# Mutating a minibinder against a flagellar associated protein

The target is a flagellar associated protein from Scenedesmaceae, or possibly one domain of it: MSCSPNKADKDPQLEESDFDRETARLTVRMLTARAAGVVLQNVAQVDDFKAAWLQEHFKQNPPIEGNDFLTNLLEANPVYATDPYTGAAYHINPAAIASAVLVTREALAAKLSKSITPNVQGANISIMRSHLERHTYVSGSNDYVKPSFRQYRNRRQPQQERLTQ

The starting binder has 68 residues: MRRRRREKIRRRLKFLKFLKIFLREFIKEEADNPDGDPDESFIYWLKELAEEVEELFEKAVKELEEVD

Computed backbone of the complex, before any changes:
């Protein structure tokens, strides 16, 4: 067994920091993807032009990239356009959209934190069931589960397996 | 000291376990959309993310076994 040079080989604190960092990355990526989908659904209800722009932006910068997605959205150029049929002026502020994603992500993180607290272990199934029910019924999700996630998929190839559970 | 580290790893396993459940339900919801076509690319991405969570879970299990 080689002698570790002052725990450089196995510093438990260093390995634990990497573990925590990776867990946070995965959580942020998941929450960001969900939040972006919610924001896109909300925009699509009221502004087809902004929704189309956002869908195209998601193709180039997938929300599953987490914070990189938000950085790219913040750095995107504002759009000023005119609807060729109505003459209406449109203004897209990517920073405002990024703010909406951040607010939504924070709300989702708060719900997730409540779902996983150790104090409610016996109620975890009930809490998860409530999350699913709220997501299913929120604002007629059957009406909103439109192509928002479909536009999201443009960067990757489908290699789907049945869910193994 | 070993007791404290063991409990820390167990808390990480609990968190990863709930994250696995959350992703599983998220994937199921996307696959079972009654009003639209499933977004196969998005489902693929969620499954890739679930595999990353599983790998981290297995790493934590191995670390718990080494503490024992």
């Amino acid at each position: 067994m080689s002698c570790s040079p002052n725990k450089a080989d196995k510093d438990p604190q260093l390995e634990e920091s990497d573990f925590d960092r990776e867990t946070a990355r995965l959580t942020v990526r998941m929450l960001t993807a969900r939040a972006a989908g919610v924001v896109l659904q909300n925009v699509a209800q009221v502004d087809d032009f902004k929704a189309a722009w956002l869908q195209e932006h998601f193709k180039q910068n997938p929300p599953i990239e987490g914070n990189d997605f938000l950085t790219n959205l913040l750095e995107a150029n504002p759009v000023y356009a005119t609807d060729p049929y109505t003459g209406a002026a449109y203004h897209i502020n990517p920073a405002a959209i990024a703010s909406a994603v951040l607010v939504t992500r924070e709300a989702l993180a708060a719900k997730l934190s409540k779902s996983i607290t150790p104090n409610v272990q016996g109620a975890n199934i009930s809490i998860m069931r409530s999350h699913l029910e709220r997501h299913t019924y929120v604002s007629g999700s059957n009406d909103y589960v439109k192509p928002s996630f479909r536009q999201y998929r443009n960067r990757r190839q489908p290699q789907q397996e049945r869910l193994t559970q | 000291m070993r007791r404290r580290r063991r409990e820390k790893i167990r808390r990480r396993l609990k968190f990863l376990k709930f994250l696995k459940i959350f992703l599983r339900e998220f994937i199921k919801e996307e696959a079972d959309n009654p009003d639209g076509d499933p977004d196969e690319s998005f489902i693929y991405w969620l499954k890739e993310l679930a595999e990353e969570v599983e790998e981290l879970f297995e790493k934590a299990v191995k670390e718990l076994e080494e503490v024992d």

What does the site look like? It is almost entirely helical, drawing on target residues from Pro12 to Gln41, Gln55 to Ile64 and Leu108 to Val120, and it mixes charged and nonpolar side chains. All structures and binding effects here are model predictions, so experiments might show something different.

Each variant is built on the best design so far, called the reference, and mutations are always in the binder. The first reference is the starting design, which cannot be placed on the target with confidence.

## L16D and L49Y

Binder Leu16, in the first helix, becomes aspartate, and Leu49, in the second, becomes tyrosine. Neither has known contacts. Does this weaken or strengthen the predicted grip?

It weakens it, and the placement stays uncertain. Aspartate suits a helix less well than leucine, but either mutation could be responsible.

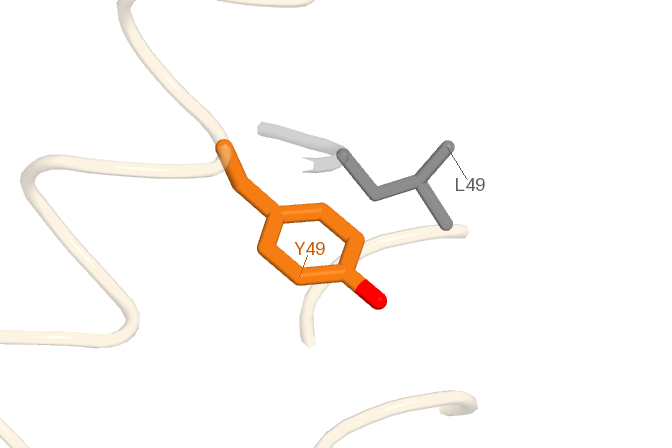
L49Y, with no target residue near enough to draw; close-ups show the old side chain in gray, the new in orange and target residues in blue. The close-ups each come from a single predicted structure, whose polar contacts are dashed; only those that persist from model to model count as bonds in the text.

## L19P and E25Y

Both mutations fall in the binder's first helix, where Leu19 and Glu25 have no established partners. Is this variant an improvement over the reference?

No, it is predicted to be a step backward, still without a reliable position. Proline lacks the backbone NH that a helix needs, which may be the cause, though E25Y is not tested separately.

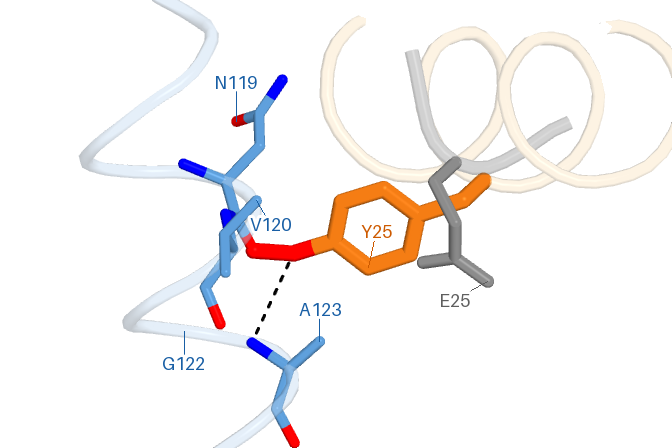
E25Y with target Asn119, Val120, Gly122 and Ala123.

## R6I

Binder Arg6, early in the first helix and with no known partner, becomes isoleucine. Is the variant a tighter or a looser binder?

Neither: predicted affinity roughly matches the reference, which is kept. The placement remains unresolved, and this charge seems to matter little here.

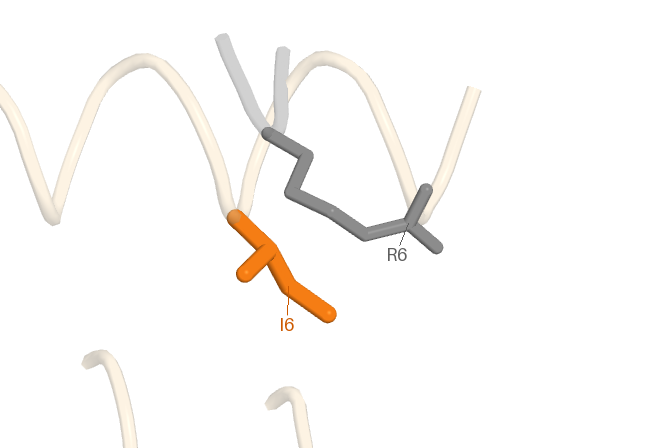
R6I, with no target residue close enough to draw.

## D39S and Y44E

In the binder's second helix, Asp39 loses its charge and Tyr44 trades its ring for an acid. Their contacts are unknown. Is binding gained or reduced?

It is reduced in the prediction. With no dependable arrangement before or after, contacts cannot explain why.

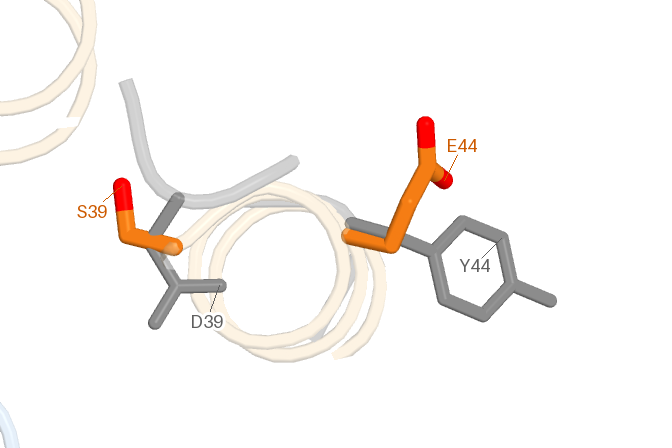
D39S and Y44E, with no target residue in drawing range.

## K14R

Binder Lys14, in the first helix, has no assignable contacts. What does changing it to arginine do to affinity?

It leaves predicted affinity about the same, so lysine stays. The swap preserves a long, positive side chain, and the binder still has no settled position.

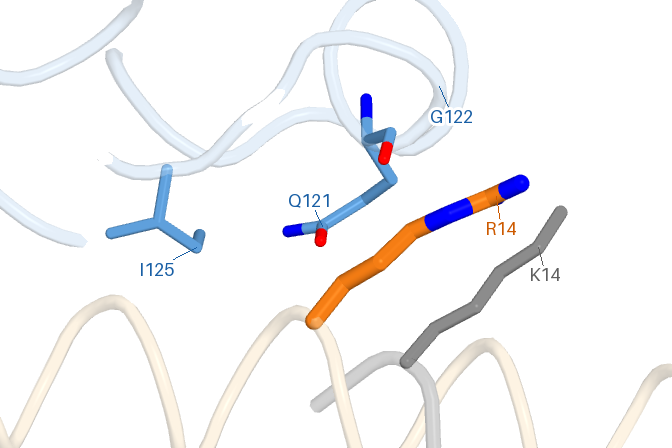
K14R with target Gln121, Gly122 and Ile125.

## E29S

Binder Glu29 sits late in the first helix, with no partner identified. Does a small, neutral serine weaken or strengthen the grip?

It weakens the modelled grip. The placement is still doubtful, so one can only suspect that the charge or length of glutamate is useful.

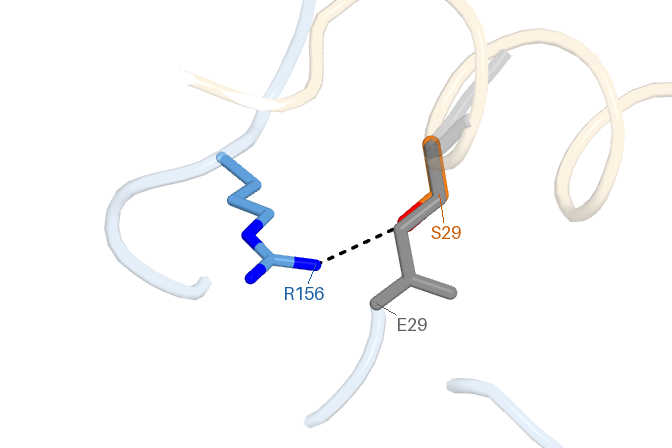
E29S with target Arg156.

## E29K

The same binder glutamate now becomes lysine, long but oppositely charged. Is this an improvement over the reference?

No, the prediction is worse, and again gives no trustworthy contacts. Serine and lysine both remove the negative charge, which suggests that length alone is not enough.

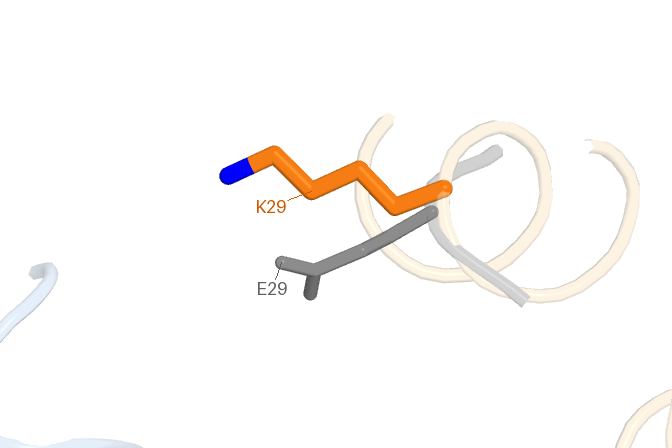
E29K, with no target residue near enough to show.

## F15H and S41M

Binder Phe15, in the first helix, becomes histidine, and Ser41, in the second, becomes methionine. Neither has defined contacts. Is the variant tighter or looser?

It is predicted to be tighter and becomes the reference, now with a confident position on the target. His15 hydrogen-bonds to target Thr27 and rests against Thr23, Asn124 and Met128, while Met41 makes no consistent contact.

A ring that can both pack and hydrogen-bond plausibly suits this partly polar patch. However, methionine may also steady its own helix, so the credit cannot be divided.

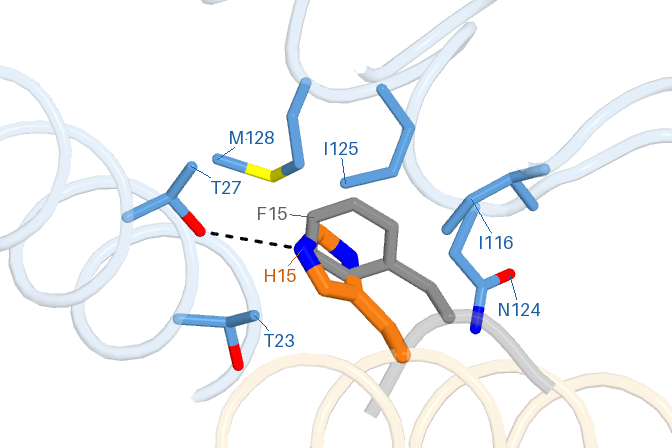
F15H with target Thr23, Thr27, Asn124 and Met128.

## K59N and E63A

In the binder's second helix, Lys59 has no lasting target contact, and Glu63 lies near the like-charged target Glu15. Is binding gained or reduced with asparagine and alanine in their places?

Predicted binding is greatly reduced, and the placement becomes unreliable. Removing a repulsion might be expected to help, so the contacts do not explain this. Asparagine's poor fit in helices is one possibility.

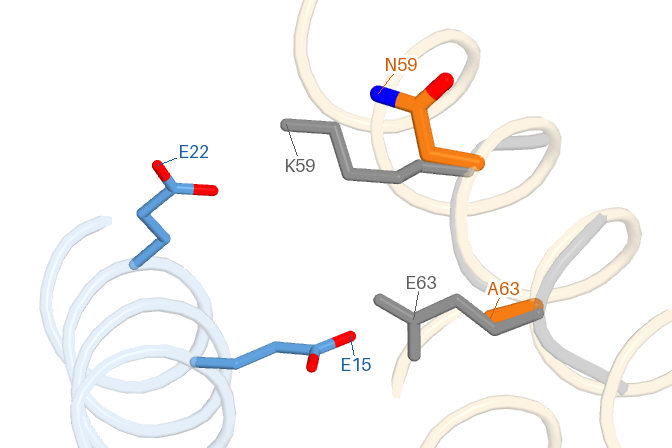
K59N and E63A with target Glu15 and Glu22.

## E30Y

Binder Glu30, late in the first helix, makes no regular contact with the target. What does tyrosine there do to affinity?

It raises predicted affinity and is carried forward. Tyr30 hydrogen-bonds to target Arg34, and the binder shifts: its Phe26 now meets target Met30, and its Phe42 meets target Gly37 and Phe58. The gain probably reflects this added packing as well as the new bond.

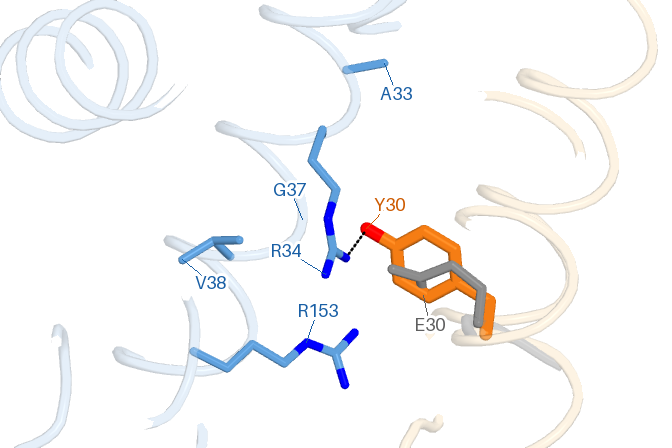
E30Y with target Ala33, Arg34, Gly37 and Val38.

## Y30F and L49V

Binder Tyr30 hydrogen-bonds to target Arg34, and Leu49, in the second helix, lies against target Arg29 and Met30. Does trimming them to phenylalanine and valine weaken or strengthen the grip?

It sharply weakens the computed grip, leaving no reliable placement. Phenylalanine lacks the bonding hydroxyl, while valine is shorter and less comfortable in a helix. Either could account for the loss.

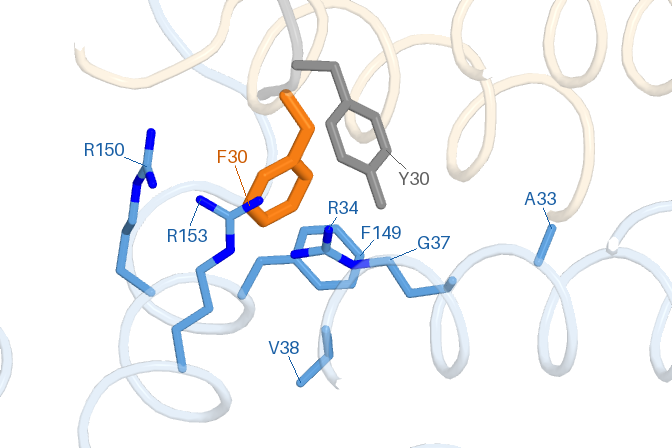
Y30F with target Ala33, Arg34, Gly37 and Val38.

## F42M and E52R

In the second helix, binder Phe42 covers target Ala36, Gly37, Leu40 and Phe58. Binder Glu52 touches target Leu26 and forms a salt bridge with Arg29. Is a variant with methionine and arginine here an improvement?

No, it is a predicted step backward. The binder shifts, and Met42 reaches only target Ala33. Arg52 still touches target Leu26 but now brings a like charge close to Arg29. Poorer packing and repulsion may both contribute, outweighing a new salt bridge from binder Arg5 to target Glu16.

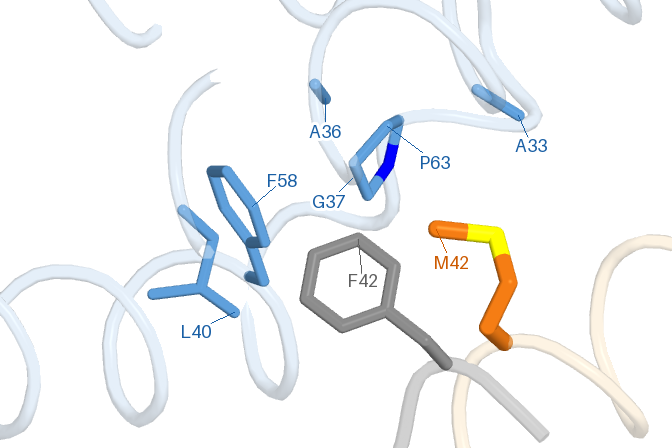
F42M with target Ala33, Ala36, Gly37, Leu40 and Phe58.

## D37E

Binder Asp37, at the start of the second helix, only grazes target Gln55. Does glutamate make a tighter or a looser binder?

A tighter one, by prediction, and it joins the reference. Glu37 forms a salt bridge with target Lys59. The charge is unchanged, so the extra methylene likely supplies the reach.

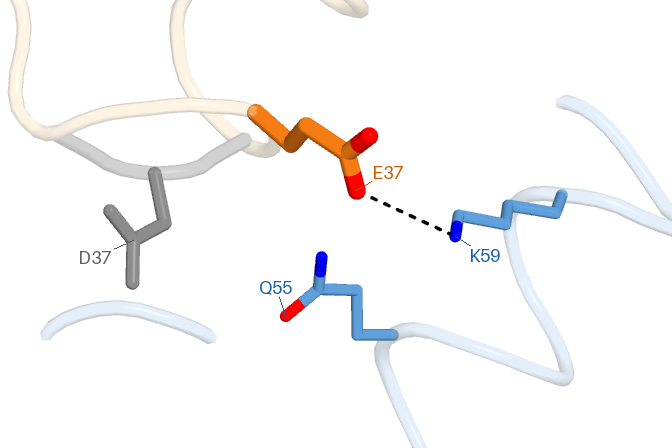
D37E with target Gln55 and Lys59.

## L19K and D39E

Binder Leu19 nestles against target Thr27 and Met30, while Asp39 has no persistent contact. Is binding gained or reduced with lysine and glutamate in their places?

It is heavily reduced in the model, and no clear placement remains. Burying a charge where leucine packed is the likelier cause, although D39E cannot be ruled out.

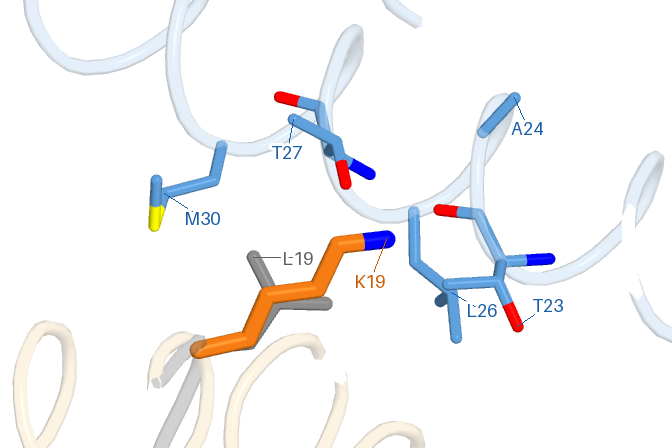
L19K with target Thr23, Leu26, Thr27 and Met30.

## Y30F

Binder Tyr30 now both leans on target Arg34 and hydrogen-bonds to it. What does phenylalanine, with no accompanying mutation, do to affinity?

It cuts predicted affinity steeply, and the binder's position becomes uncertain. Only the hydroxyl is removed, which points to the hydrogen bond as important. This could also explain the earlier result with L49V, whose own effect remains unknown.

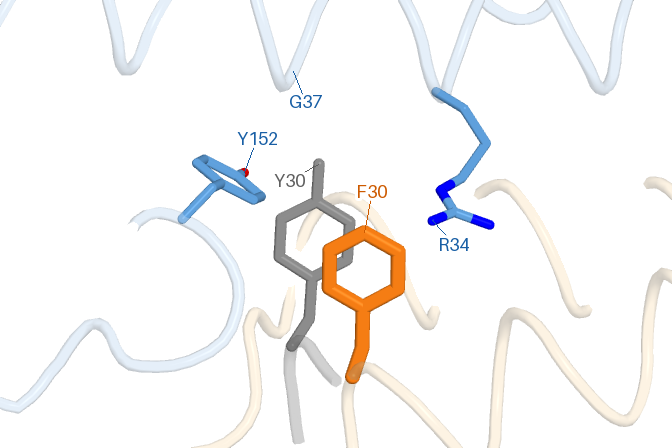
Y30F with target Arg34, Gly37 and Tyr152.

## E29Q

In the current reference, binder Glu29 forms a salt bridge with target Arg34. Does glutamine weaken or strengthen the grip?

It greatly weakens the predicted grip, and the placement is no longer dependable. Glutamine has nearly the same shape but no charge. Together with the serine and lysine variants, this suggests that the negative charge is what counts.

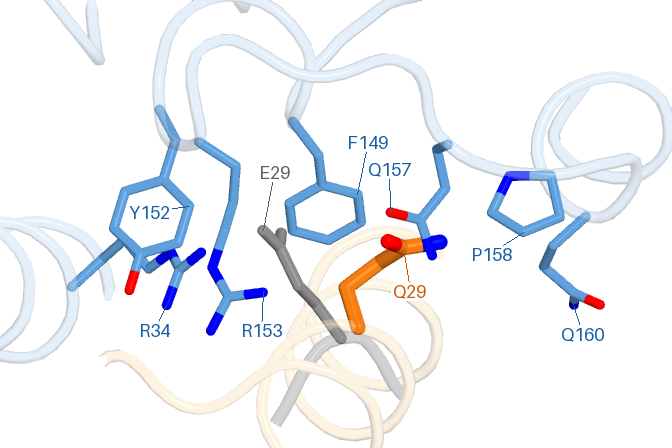
E29Q with target Arg34, Phe149, Tyr152 and Arg153.

## W45F

Binder Trp45, in the second helix, sits against target Phe58, Pro62, Pro63 and Ile64. Is phenylalanine an improvement over the reference?

No, it is a large step backward in the prediction, with no secure placement. The smaller ring probably cannot cover this broad nonpolar patch as tryptophan does.

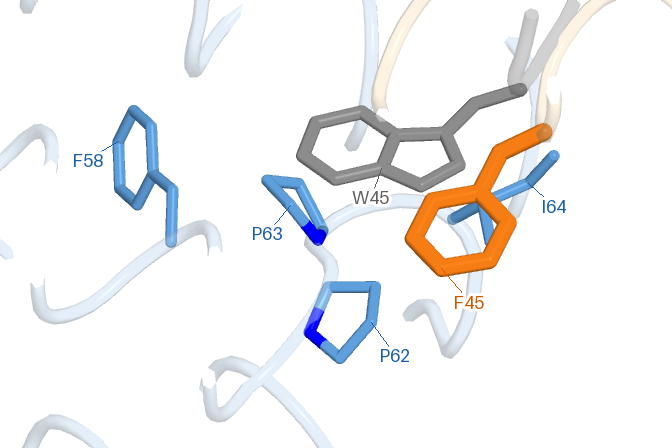
W45F with target Phe58, Pro62, Pro63 and Ile64.

## F26W and P38I

Binder Phe26, in the first helix, contacts target Met30 and Arg34, and Pro38, early in the second, contacts target Gln55. Do tryptophan and isoleucine make a tighter or a looser binder?

The variant is predicted to be tighter, and both mutations are kept. Trp26 retains the same partners, while Ile38 adds target Leu40 alongside Gln55.

Elsewhere, binder Lys14 hydrogen-bonds to the backbone of target Ile116, binder His15 packs against that residue, and binder Leu19 reaches target Leu112. Binder Leu19, Phe22 and Tyr30 give up packing with target Thr27, Met30 and Arg34, respectively. The larger side chains may improve the overall fit, but neither is tested alone.

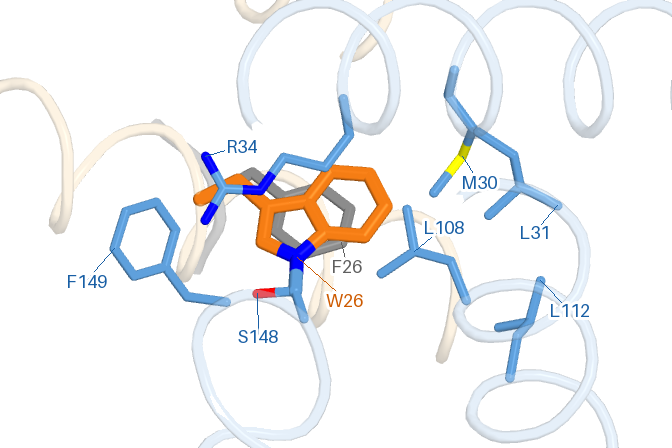
F26W with target Met30, Leu31, Arg34, Leu108 and Leu112.

## Which design is best overall?

It carries F15H, F26W, E30Y, D37E, P38I and S41M: MRRRRREKIRRRLKHLKFLKIFLREWIKEYADNPDGEIDEMFIYWLKELAEEVEELFEKAVKELEEVD

Its modelled interface is confident, and its predicted binding is far better than that of the starting design.

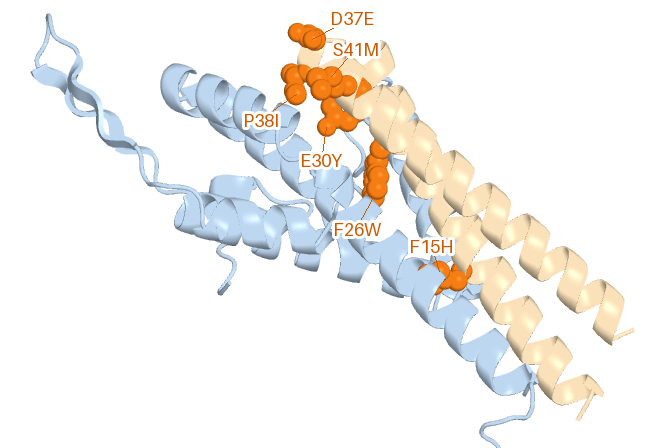
The whole final complex, with the target in pale blue, the binder in pale orange and side chains that differ from the start as orange spheres.

## What does this target want from a binder?

The predictions most clearly favor an acid at binder position 29 and tyrosine at 30, both engaging target Arg34. They also favor tryptophan at 45, over the target's Phe58 to Ile64 patch, and an acid at 37 long enough to reach target Lys59. Single mutations support each of these.

Paired mutations give less certain support to histidine at binder position 15, near target Thr27, and glutamate at 52, opposite target Arg29. The same holds for bulky, largely nonpolar side chains at 19, 26, 38, 42 and 49. Other modelled contacts go untested: binder Arg5, Lys8 and Arg12 pair with target Glu16, and binder Phe18 and Phe22 lie along the target helix around Ser115.

The predictions disfavor removing the charge at binder position 29, the hydroxyl at 30 or the large ring at 45. More tentatively, they argue against proline or lysine at 19 and a positive charge facing target Arg29. Even conservative swaps can carry a large predicted cost when they remove the group that meets the target.